# Editing an antibody Fv against a Nostoc DUF4351 protein

The target is a DUF4351 domain-containing protein from Nostoc.

Target sequence: MRLALYQQEREQAIQQGIQQGERSVVENLLKVRFGEIDNELQAIIEPLLALSPEEFTPLLLQLSRKELIGFASINHICLNY

Starting Fv: VH: EVQLVESGGGLVQPGGSLRLSCAASGFTFYLKAIHWVRQAPGKGLEWVAAIRVIGSKIYYADSVKGRFTISADTSKNTAYLQMNSLRAEDTAVYYCSRRNYGSSLDVWGQGTLVTVSS VL: DIQMTQSPSSLSASVGDRVTITCRASQDISAYLAWYQQKPGKAPKLLIYSADELESGVPSRFSGSRSGTDFTLTISSLQPEDFATYYCQQYYPFPWTFGQGTKVEIK

Here is the predicted structure of the unmutated complex.
Amino acid sequence: MRLALYQQEREQAIQQGIQQGERSVVENLLKVRFGEIDNELQAIIEPLLALSPEEFTPLLLQLSRKELIGFASINHICLNY
Amino acid sequence: EVQLVESGGGLVQPGGSLRLSCAASGFTFYLKAIHWVRQAPGKGLEWVAAIRVIGSKIYYADSVKGRFTISADTSKNTAYLQMNSLRAEDTAVYYCSRRNYGSSLDVWGQGTLVTVSS
Amino acid sequence: DIQMTQSPSSLSASVGDRVTITCRASQDISAYLAWYQQKPGKAPKLLIYSADELESGVPSRFSGSRSGTDFTLTISSLQPEDFATYYCQQYYPFPWTFGQGTKVEIK
């Protein structure tokens, strides 16, 4: 069978695992810092996951709840029509 | 102390170029956004451009799109506004300002004057 | 683009007066409305954000309120140092936009 197909399937599985790990870290940090994830916090998860871990980690550790919500609202692709 | 200092303003002919600098100190630069706001002599405030430093998200007013470029250098804690194809209507005091994501433009520089005339 | 219409363009008042400045947004901006004070030759200074939140270090005589797309800045007892021009600003969608300003003169 083709080596390229095997490598493609392996790469997809690795990317899925990375994405799930990143989501779990973001969700857990939000819970630790702010308690249960309400609708406002739920709305910022995907904007944060659009960043690399090197980018979203400082935000998750250093911004207040209000600042995190404000950071995500600057990403207006979904909000600006 | 938290401070923004603009520089690079001056007199330039129409069609010319200038680069403005906004030097930041006293806060964690990459955790904020930097905005440029201008004020023509005797007129009100006009928002020009913004950069969210983390993720390098950039936004422009329609009046400057394609002519102005905002950027940031986190190693120097400095934002820049490259202004090309300058017009007389670009004559203004240019302020840089910090956006605290929990509020709005909470820190402002002193402004730098840009005059575009023949 | 969202237009911000301020009223009045100017006013004169005595020390101790209650002053009210209004700002209307042409579209919904939620509570993403800021008020700035600017004195001649100086940069603007943030007074109010989120429509009604007082910035640190700003005197408590300043307050903000919202009713739909109508926003109000109130100075409960005008002081001599409150002579300035006041701007509202929406920071909901880009481009961010300012009102045209209200000049407050002390009699």
């Amino acid at each position: 069978m083709r080596l390229a197909l095997y490598q493609q399937e392996r790469e997809q599985a690795i990317q899925q695992g990375i994405q799930q790990g990143e989501r779990s870290v973001v969700e857990n940090l939000l819970k630790v810092r702010f308690g249960e994830i309400d609708n406002e916090l739920q709305a910022i998860i995907e904007p944060l996951l659009a960043l690399s871990p090197e980018e979203f980690t400082p935000l998750l550790l250093q911004l207040s709840r209000k600042e995190l919500i404000g950071f995500a609202s600057i990403n207006h692709i979904c909000l600006n029509y | 102390e938290v401070q923004l200092v603009e520089s690079g303003g001056g007199l330039v002919q129409p069609g010319g170029s200038l680069r403005l600098s906004c030097a930041a100190s006293g806060f964690t630069f990459y955790l904020k956004a930097i905005h440029w706001v201008r004020q023509a002599p005797g007129k009100g405030l006009e928002w020009v451009a913004a950069i969210r430093v983390i993720g390098s998200k950039i936004y422009y007013a329609d009046s400057v799109k394609g002519r102005f470029t905002i950027s940031a250098d986190t190693s120097k804690n400095t934002a820049y506004l490259q202004m090309n194809s300058l017009r007389a209507e670009d004559t203004a005091v240019y302020y840089c300002s910090r956006r605290n994501y929990g509020s709005s433009l909470d820190v402002w520089g002193q402004g730098t004057l840009v005059t575009v005339s023949s | 683009d969202i237009q911000m219409t301020q009223s009045p363009s100017s006013l004169s008042a005595s020390v101790g007066d209650r002053v009210t400045i209004t700002c209307r947004a042409s579209q919904d901006i939620s509570a993403y409305l800021a008020w700035y004070q600017q004195k001649p030759g100086k940069a603007p200074k943030l007074l109010i954000y989120s429509a009604d939140e007082l910035e640190s270090g700003v005197p408590s005589r300043f307050s903000g309120s919202r009713s739909g797309t109508d926003f109000t800045l109130t100075i409960s007892s005008l002081q001599p140092e409150d002579f300035a021009t006041y701007y509202c600003q929406q920071y909901y969608p880009f481009p961010w936009t300012f009102g045209q300003g209200t000049k407050v003169e002390i009699k």

All structures here, and the binding outcomes judged from them, are computed rather than measured.

## The heavy-chain loops and the target's helices

Step 1 combines H:L31T, H:R99Y and H:Y101M (H: and L: mark the binder's heavy and light chains, each numbered sequentially), and the result is a far poorer predicted binder. In the starting design, H:Leu31 of CDR-H1 rests against target Pro58 and Gln62. In CDR-H3, H:Arg99 lies against target Ile74, while H:Tyr101 covers Glu67, Gly70, Phe71 and Ile74. The variant cannot be placed reliably on the target, so its contacts are unknown and no single edit takes the blame. The starting design remains the template, meaning the best design so far.

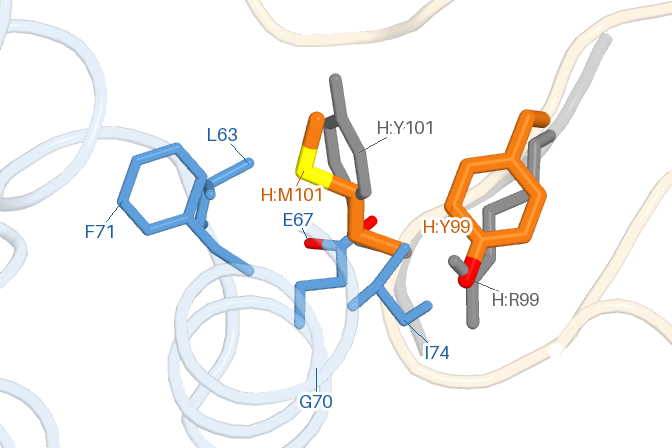
H:Y101M and H:R99Y near target Glu67, Phe71 and Ile74, with old side chains in gray, new ones in orange and target residues in blue. Each close-up shows one of several predicted models, with close polar atoms joined by dashes; some don't hold up in repeat predictions, and the text doesn't count them.

Step 2 pairs H:R99Q with H:Y101M and comes out far behind the template in the prediction. Again there is no trustworthy binding mode, this time with H:Leu31 intact, so the CDR-H3 changes are enough to do the damage. A flexible methionine may be a poor substitute for a flat ring over target Gly70, though the glutamine could also contribute.

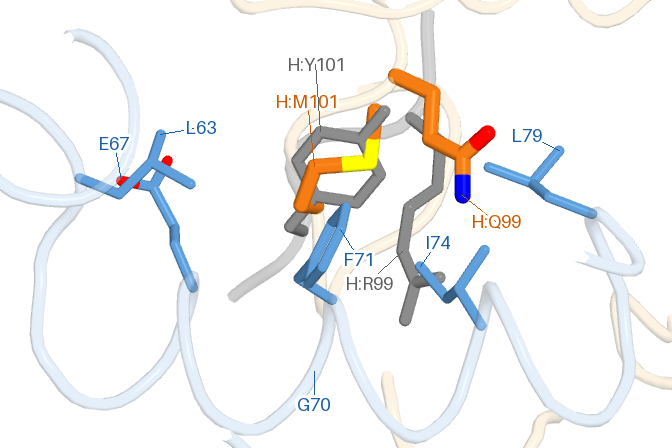
H:Y101M and H:R99Q with target Glu67, Gly70, Phe71 and Ile74.

Step 3, H:Y101R with H:G102D, is predicted to impair binding severely. In the template, H:Gly102 only grazes target Lys66 and Glu67. The new charges might look complementary to that pair, but no dependable complex emerges. Losing the ring, losing glycine's backbone freedom or putting an acid near Glu67 could each be responsible.

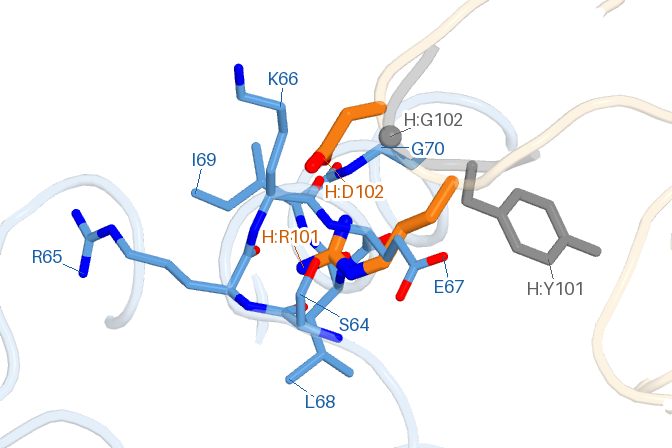
H:Y101R and H:G102D, overlaid on the template's pose, beside target Lys66, Glu67 and Gly70.

Step 4 makes H:L31Y alone, and the predicted effect is strongly negative. Leucine sits against target Pro58 and Gln62, whereas the tyrosine variant has no well-defined position on the target. With only one edit, the cause is clear. A reasonable inference is that this site accommodates a branched aliphatic side chain better than a long, rigid aromatic one.

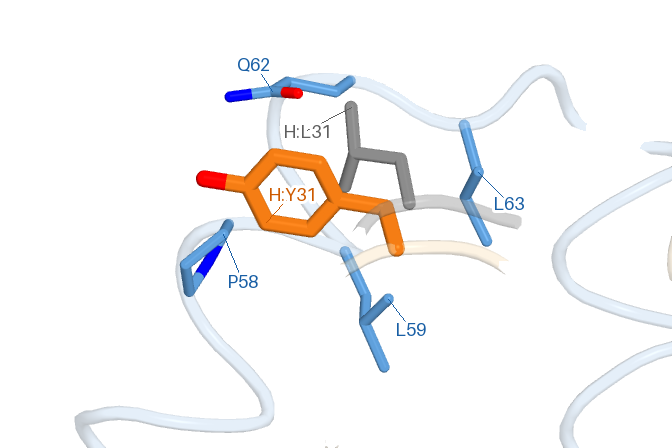
H:L31Y next to target Pro58, Leu59, Gln62 and Leu63.

In step 5, H:L31F, H:N100Y and H:Y101S give a much poorer predicted binder. The edits put another ring at H:31, enlarge H:Asn100 where it brushes target Glu67, and remove most of the side chain covering Gly70 and Phe71. Any of these could hurt, and the modelled complex is too uncertain to separate them.

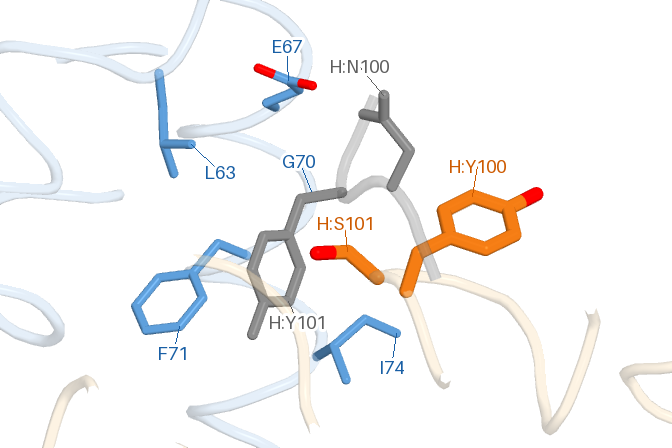
H:Y101S and H:N100Y with target Leu63, Glu67, Gly70 and Phe71.

Step 6 brings together H:R52T, H:Y101H and L:Y92N, and falls far behind in the prediction. In the template, H:Arg52 of CDR-H2 leans on target Phe71, while L:Tyr92 of CDR-L3 has no consistent partner. The variant gives no reliable contacts to compare. Two residues touching Phe71 change at once, so this does not show whether histidine alone could replace the tyrosine.

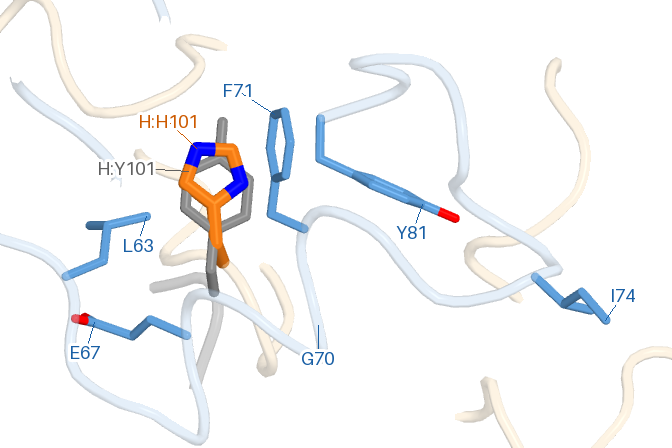
H:Y101H among target Glu67, Gly70, Phe71 and Ile74.

Step 7 tries H:Y101S with L:F94S, and predicted binding is again greatly impaired. No convincing docked arrangement remains. Since L:Phe94 of CDR-L3 only skims target Ile74 in the template, losing the broad contact of H:Tyr101 is the likelier cause, although the phenylalanine might also support the surrounding loops.

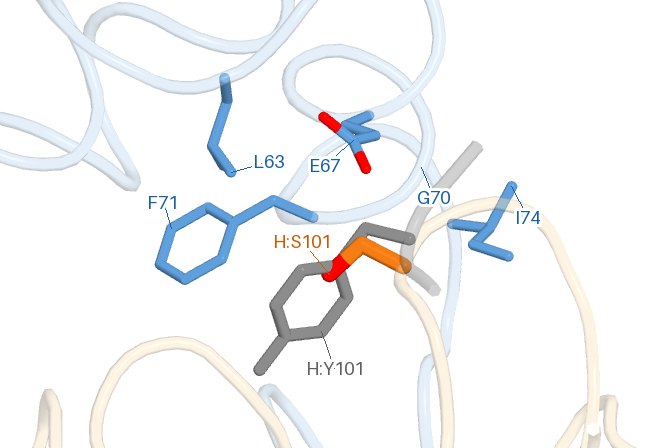
H:Y101S facing target Leu63, Glu67, Gly70, Phe71 and Ile74.

## CDR-H1 and CDR-H2 near target Pro58 and Asn75

Step 8 makes H:Y30S, H:R52P and H:K57S, and comes out about level with the template in the prediction. H:Ser30 gives up the tyrosine's contact with target Pro58, and H:Pro52 gives up the arginine's contact with Phe71. Meanwhile H:Ser57 forms a hydrogen bond to target Asn75, which the lysine hardly reaches, and H:Leu31 picks up Leu63. Either the gains offset the losses or these contacts matter little. The edits are not kept.

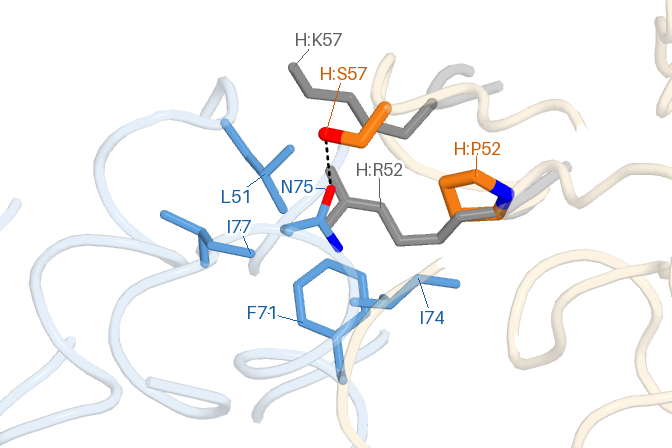
H:R52P and H:K57S near target Phe71, Ile74 and Asn75.

## Around target Lys66 and Glu67

Step 9 is H:G102Y, which is predicted to improve binding. Where glycine makes only glancing contact, tyrosine presses against target Lys66 and Glu67. Both are charged at the tip but have methylene groups that offer a packing surface. Other contacts shift too: H:Ile54 gains target Phe71, H:Tyr101 trades Glu67 for Leu63, and L:Tyr32 reaches Ile77. The benefit could come from filling space or from stiffening the loop by replacing glycine. This variant becomes the template.

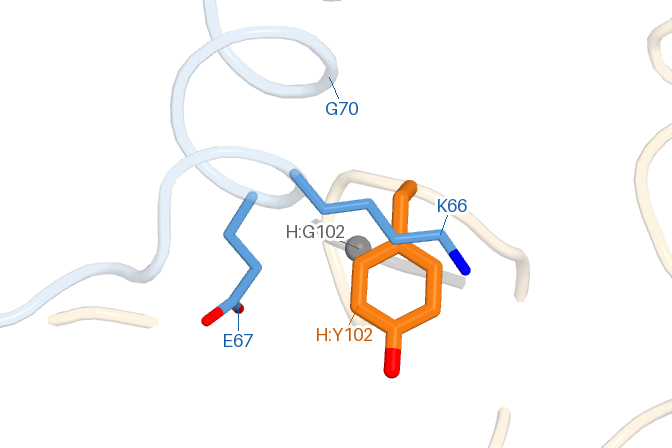
H:G102Y alongside target Lys66, Glu67 and Gly70.

Step 10 adds H:T28D and H:K32Y in CDR-H1, producing a better predicted binder. H:Lys32 forms a salt bridge with target Glu67, and the tyrosine replaces it with a hydrogen bond while also packing against Glu67 and Leu63. An exposed salt bridge often contributes little because water competes for both charges, so a ring that keeps a polar link may be worth more.

H:Asp28 just reaches target Gln62, where threonine has no stable contact. Elsewhere, H:Tyr101 regains Glu67, while H:Arg52 and H:Ile54 lose Phe71. The contacts point toward H:Tyr32, but its effect is not isolated. Both edits enter the template.

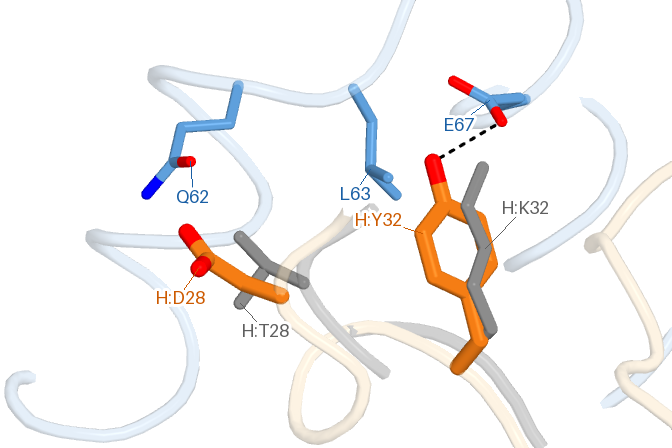
H:K32Y and H:T28D with target Gln62, Leu63 and Glu67.

For step 11, H:V53T with H:Y102P, the predicted effect is large and negative. H:Val53 of CDR-H2 makes marginal contact with target Glu55, and H:Tyr102 lies against Lys66 and Glu67. After the edits, the Fv's placement is uncertain. Proline restricts the backbone and removes its amide hydrogen, which may distort CDR-H3, but the threonine cannot be cleared. The template is unchanged.

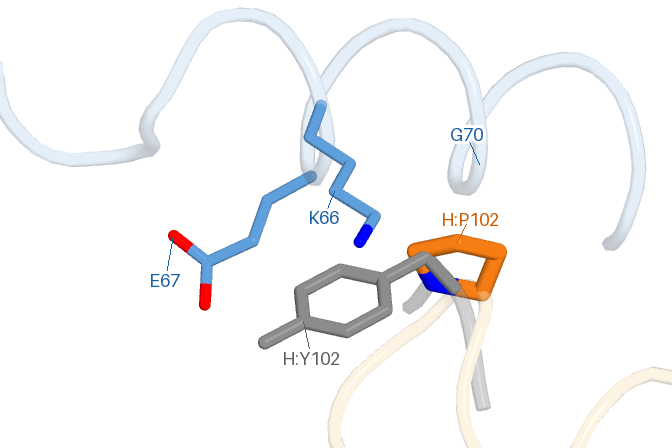
H:Y102P, superimposed on the template's pose, near target Lys66, Glu67 and Gly70.

Step 12 makes H:Y101D by itself and comes out behind in the prediction. In this template, the tyrosine spans target Leu59, Leu63, Glu67, Gly70, Phe71 and Ile74. Aspartate keeps Glu67, Gly70 and Phe71 but loses the leucines and isoleucine, and the return of H:Arg52 to Phe71 does not compensate. A short acid probably suits this largely nonpolar patch badly, especially beside a glutamate. The edit is dropped, and it supplies direct evidence that H:Tyr101 matters.

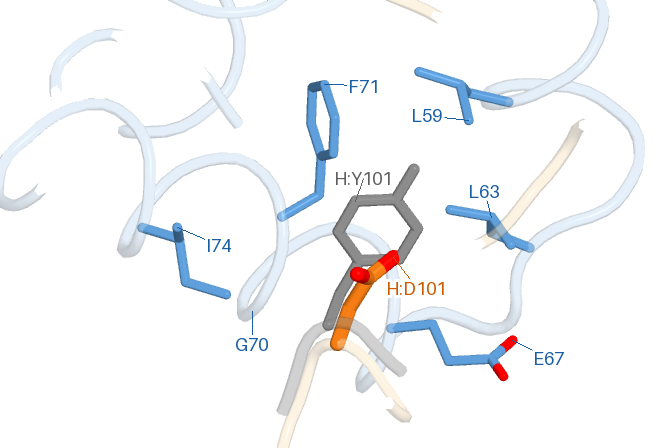
H:Y101D with target Leu59, Leu63, Glu67, Gly70, Phe71 and Ile74.

Step 13, H:Y102A, yields a better predicted binder. Alanine still contacts target Lys66 and Glu67, so the ring is unnecessary for that packing. The neighboring H:Asn100 now lies against Glu67 and hydrogen-bonds to it, and H:Arg52 recovers Phe71. Alanine thus beats tyrosine, which beats glycine on an earlier template. One reading is that a methyl group supplies the useful contact or backbone restraint while leaving the loop room to settle. H:Ala102 is carried forward.

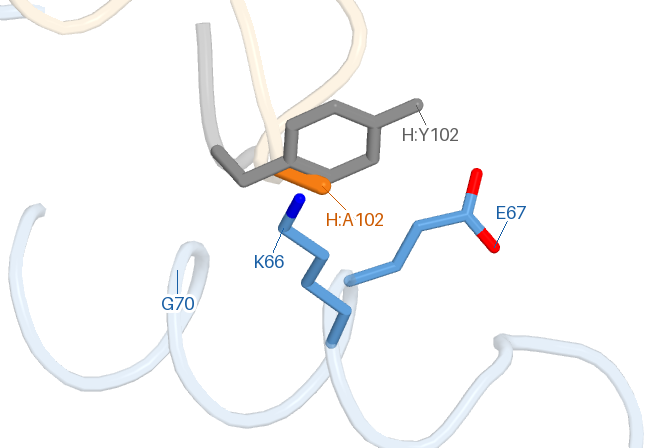
H:Y102A beside target Lys66, Glu67 and Gly70.

## Around target Ile74 and Ile77

Step 14 combines H:F29L, H:R99F and L:E55Q, and comes out ahead in the prediction. H:Arg99 by now only brushes target Ile74, whereas phenylalanine packs against it, a natural match of nonpolar side chains. Neither H:29 in CDR-H1 nor L:55 in CDR-L2 holds a steady contact before or after. That makes H:Phe99 the most visible explanation, though indirect effects remain possible. It also suggests that the tyrosine at H:99 in step 1 need not be the harmful edit there. All three edits join the template.

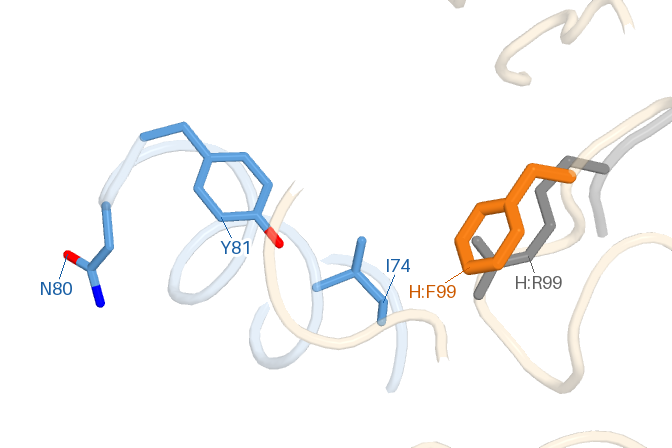
H:R99F with target Ile74, Asn80 and Tyr81.

Step 15 is L:Y32I in CDR-L1, and predicted binding is essentially unchanged. Tyrosine rests on target Ile77, while isoleucine makes no lasting contact. That interaction therefore seems to contribute little, and the template keeps its tyrosine.

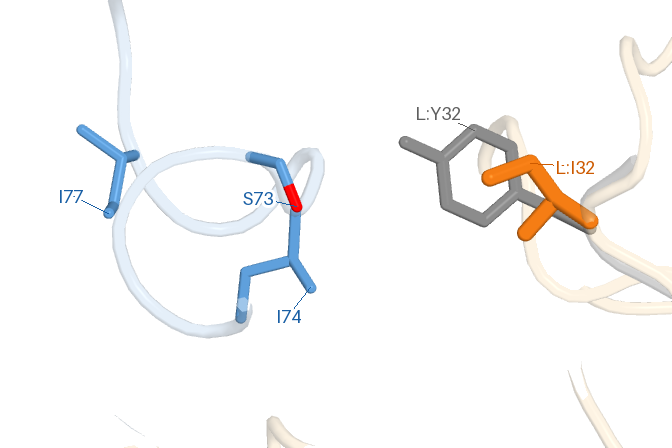
L:Y32I near target Ser73, Ile74 and Ile77.

## The interface as a whole

The best design is the template from step 14, a far better predicted binder than the start, with a confidently modelled interface. It carries H:T28D, H:F29L, H:K32Y, H:R99F, H:G102A and L:E55Q.

Final Fv: VH: EVQLVESGGGLVQPGGSLRLSCAASGFDLYLYAIHWVRQAPGKGLEWVAAIRVIGSKIYYADSVKGRFTISADTSKNTAYLQMNSLRAEDTAVYYCSRFNYASSLDVWGQGTLVTVSS VL: DIQMTQSPSSLSASVGDRVTITCRASQDISAYLAWYQQKPGKAPKLLIYSADELQSGVPSRFSGSRSGTDFTLTISSLQPEDFATYYCQQYYPFPWTFGQGTKVEIK

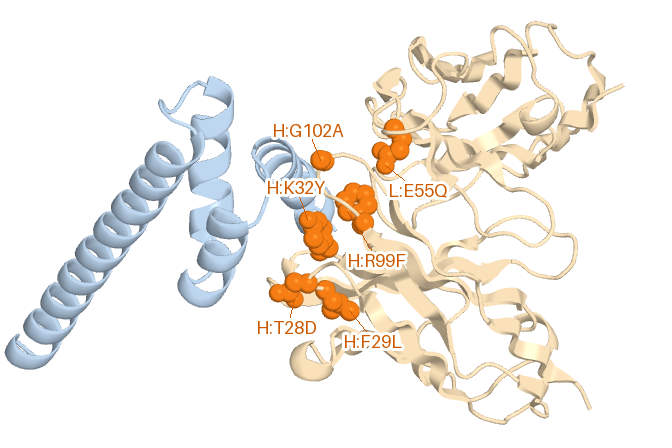
The whole final complex, with the target in pale blue, the binder in pale orange and side chains that differ from the start as orange spheres.

The predictions favor a binder that covers the target's helical surface from Pro58 to Ile74 with nonpolar side chains while giving Glu67 hydrogen-bond partners. At the center, that means the broad ring of H:Tyr101 over target Leu63, Glu67, Gly70 and Phe71. Around it, they favor aliphatic H:Leu31 against Pro58, Leu59 and Gln62, a small alanine at H:102, and H:Asn100 bonding to Glu67. H:Tyr32 at Glu67 and H:Phe99 on Ile74 fit the same pattern, though each arrives with other edits.

H:Ile54 against target Leu51, Glu55 and Leu59, and the backbone hydrogen bond from H:Gly55 to Glu55, appear in both the starting and final designs but are untested. H:Tyr30, H:Arg52 and L:Tyr32 look more replaceable. The predictions argue against tyrosine at H:31 and against giving up H:Tyr101, and, less certainly because they come with other edits, against proline or aspartate at H:102.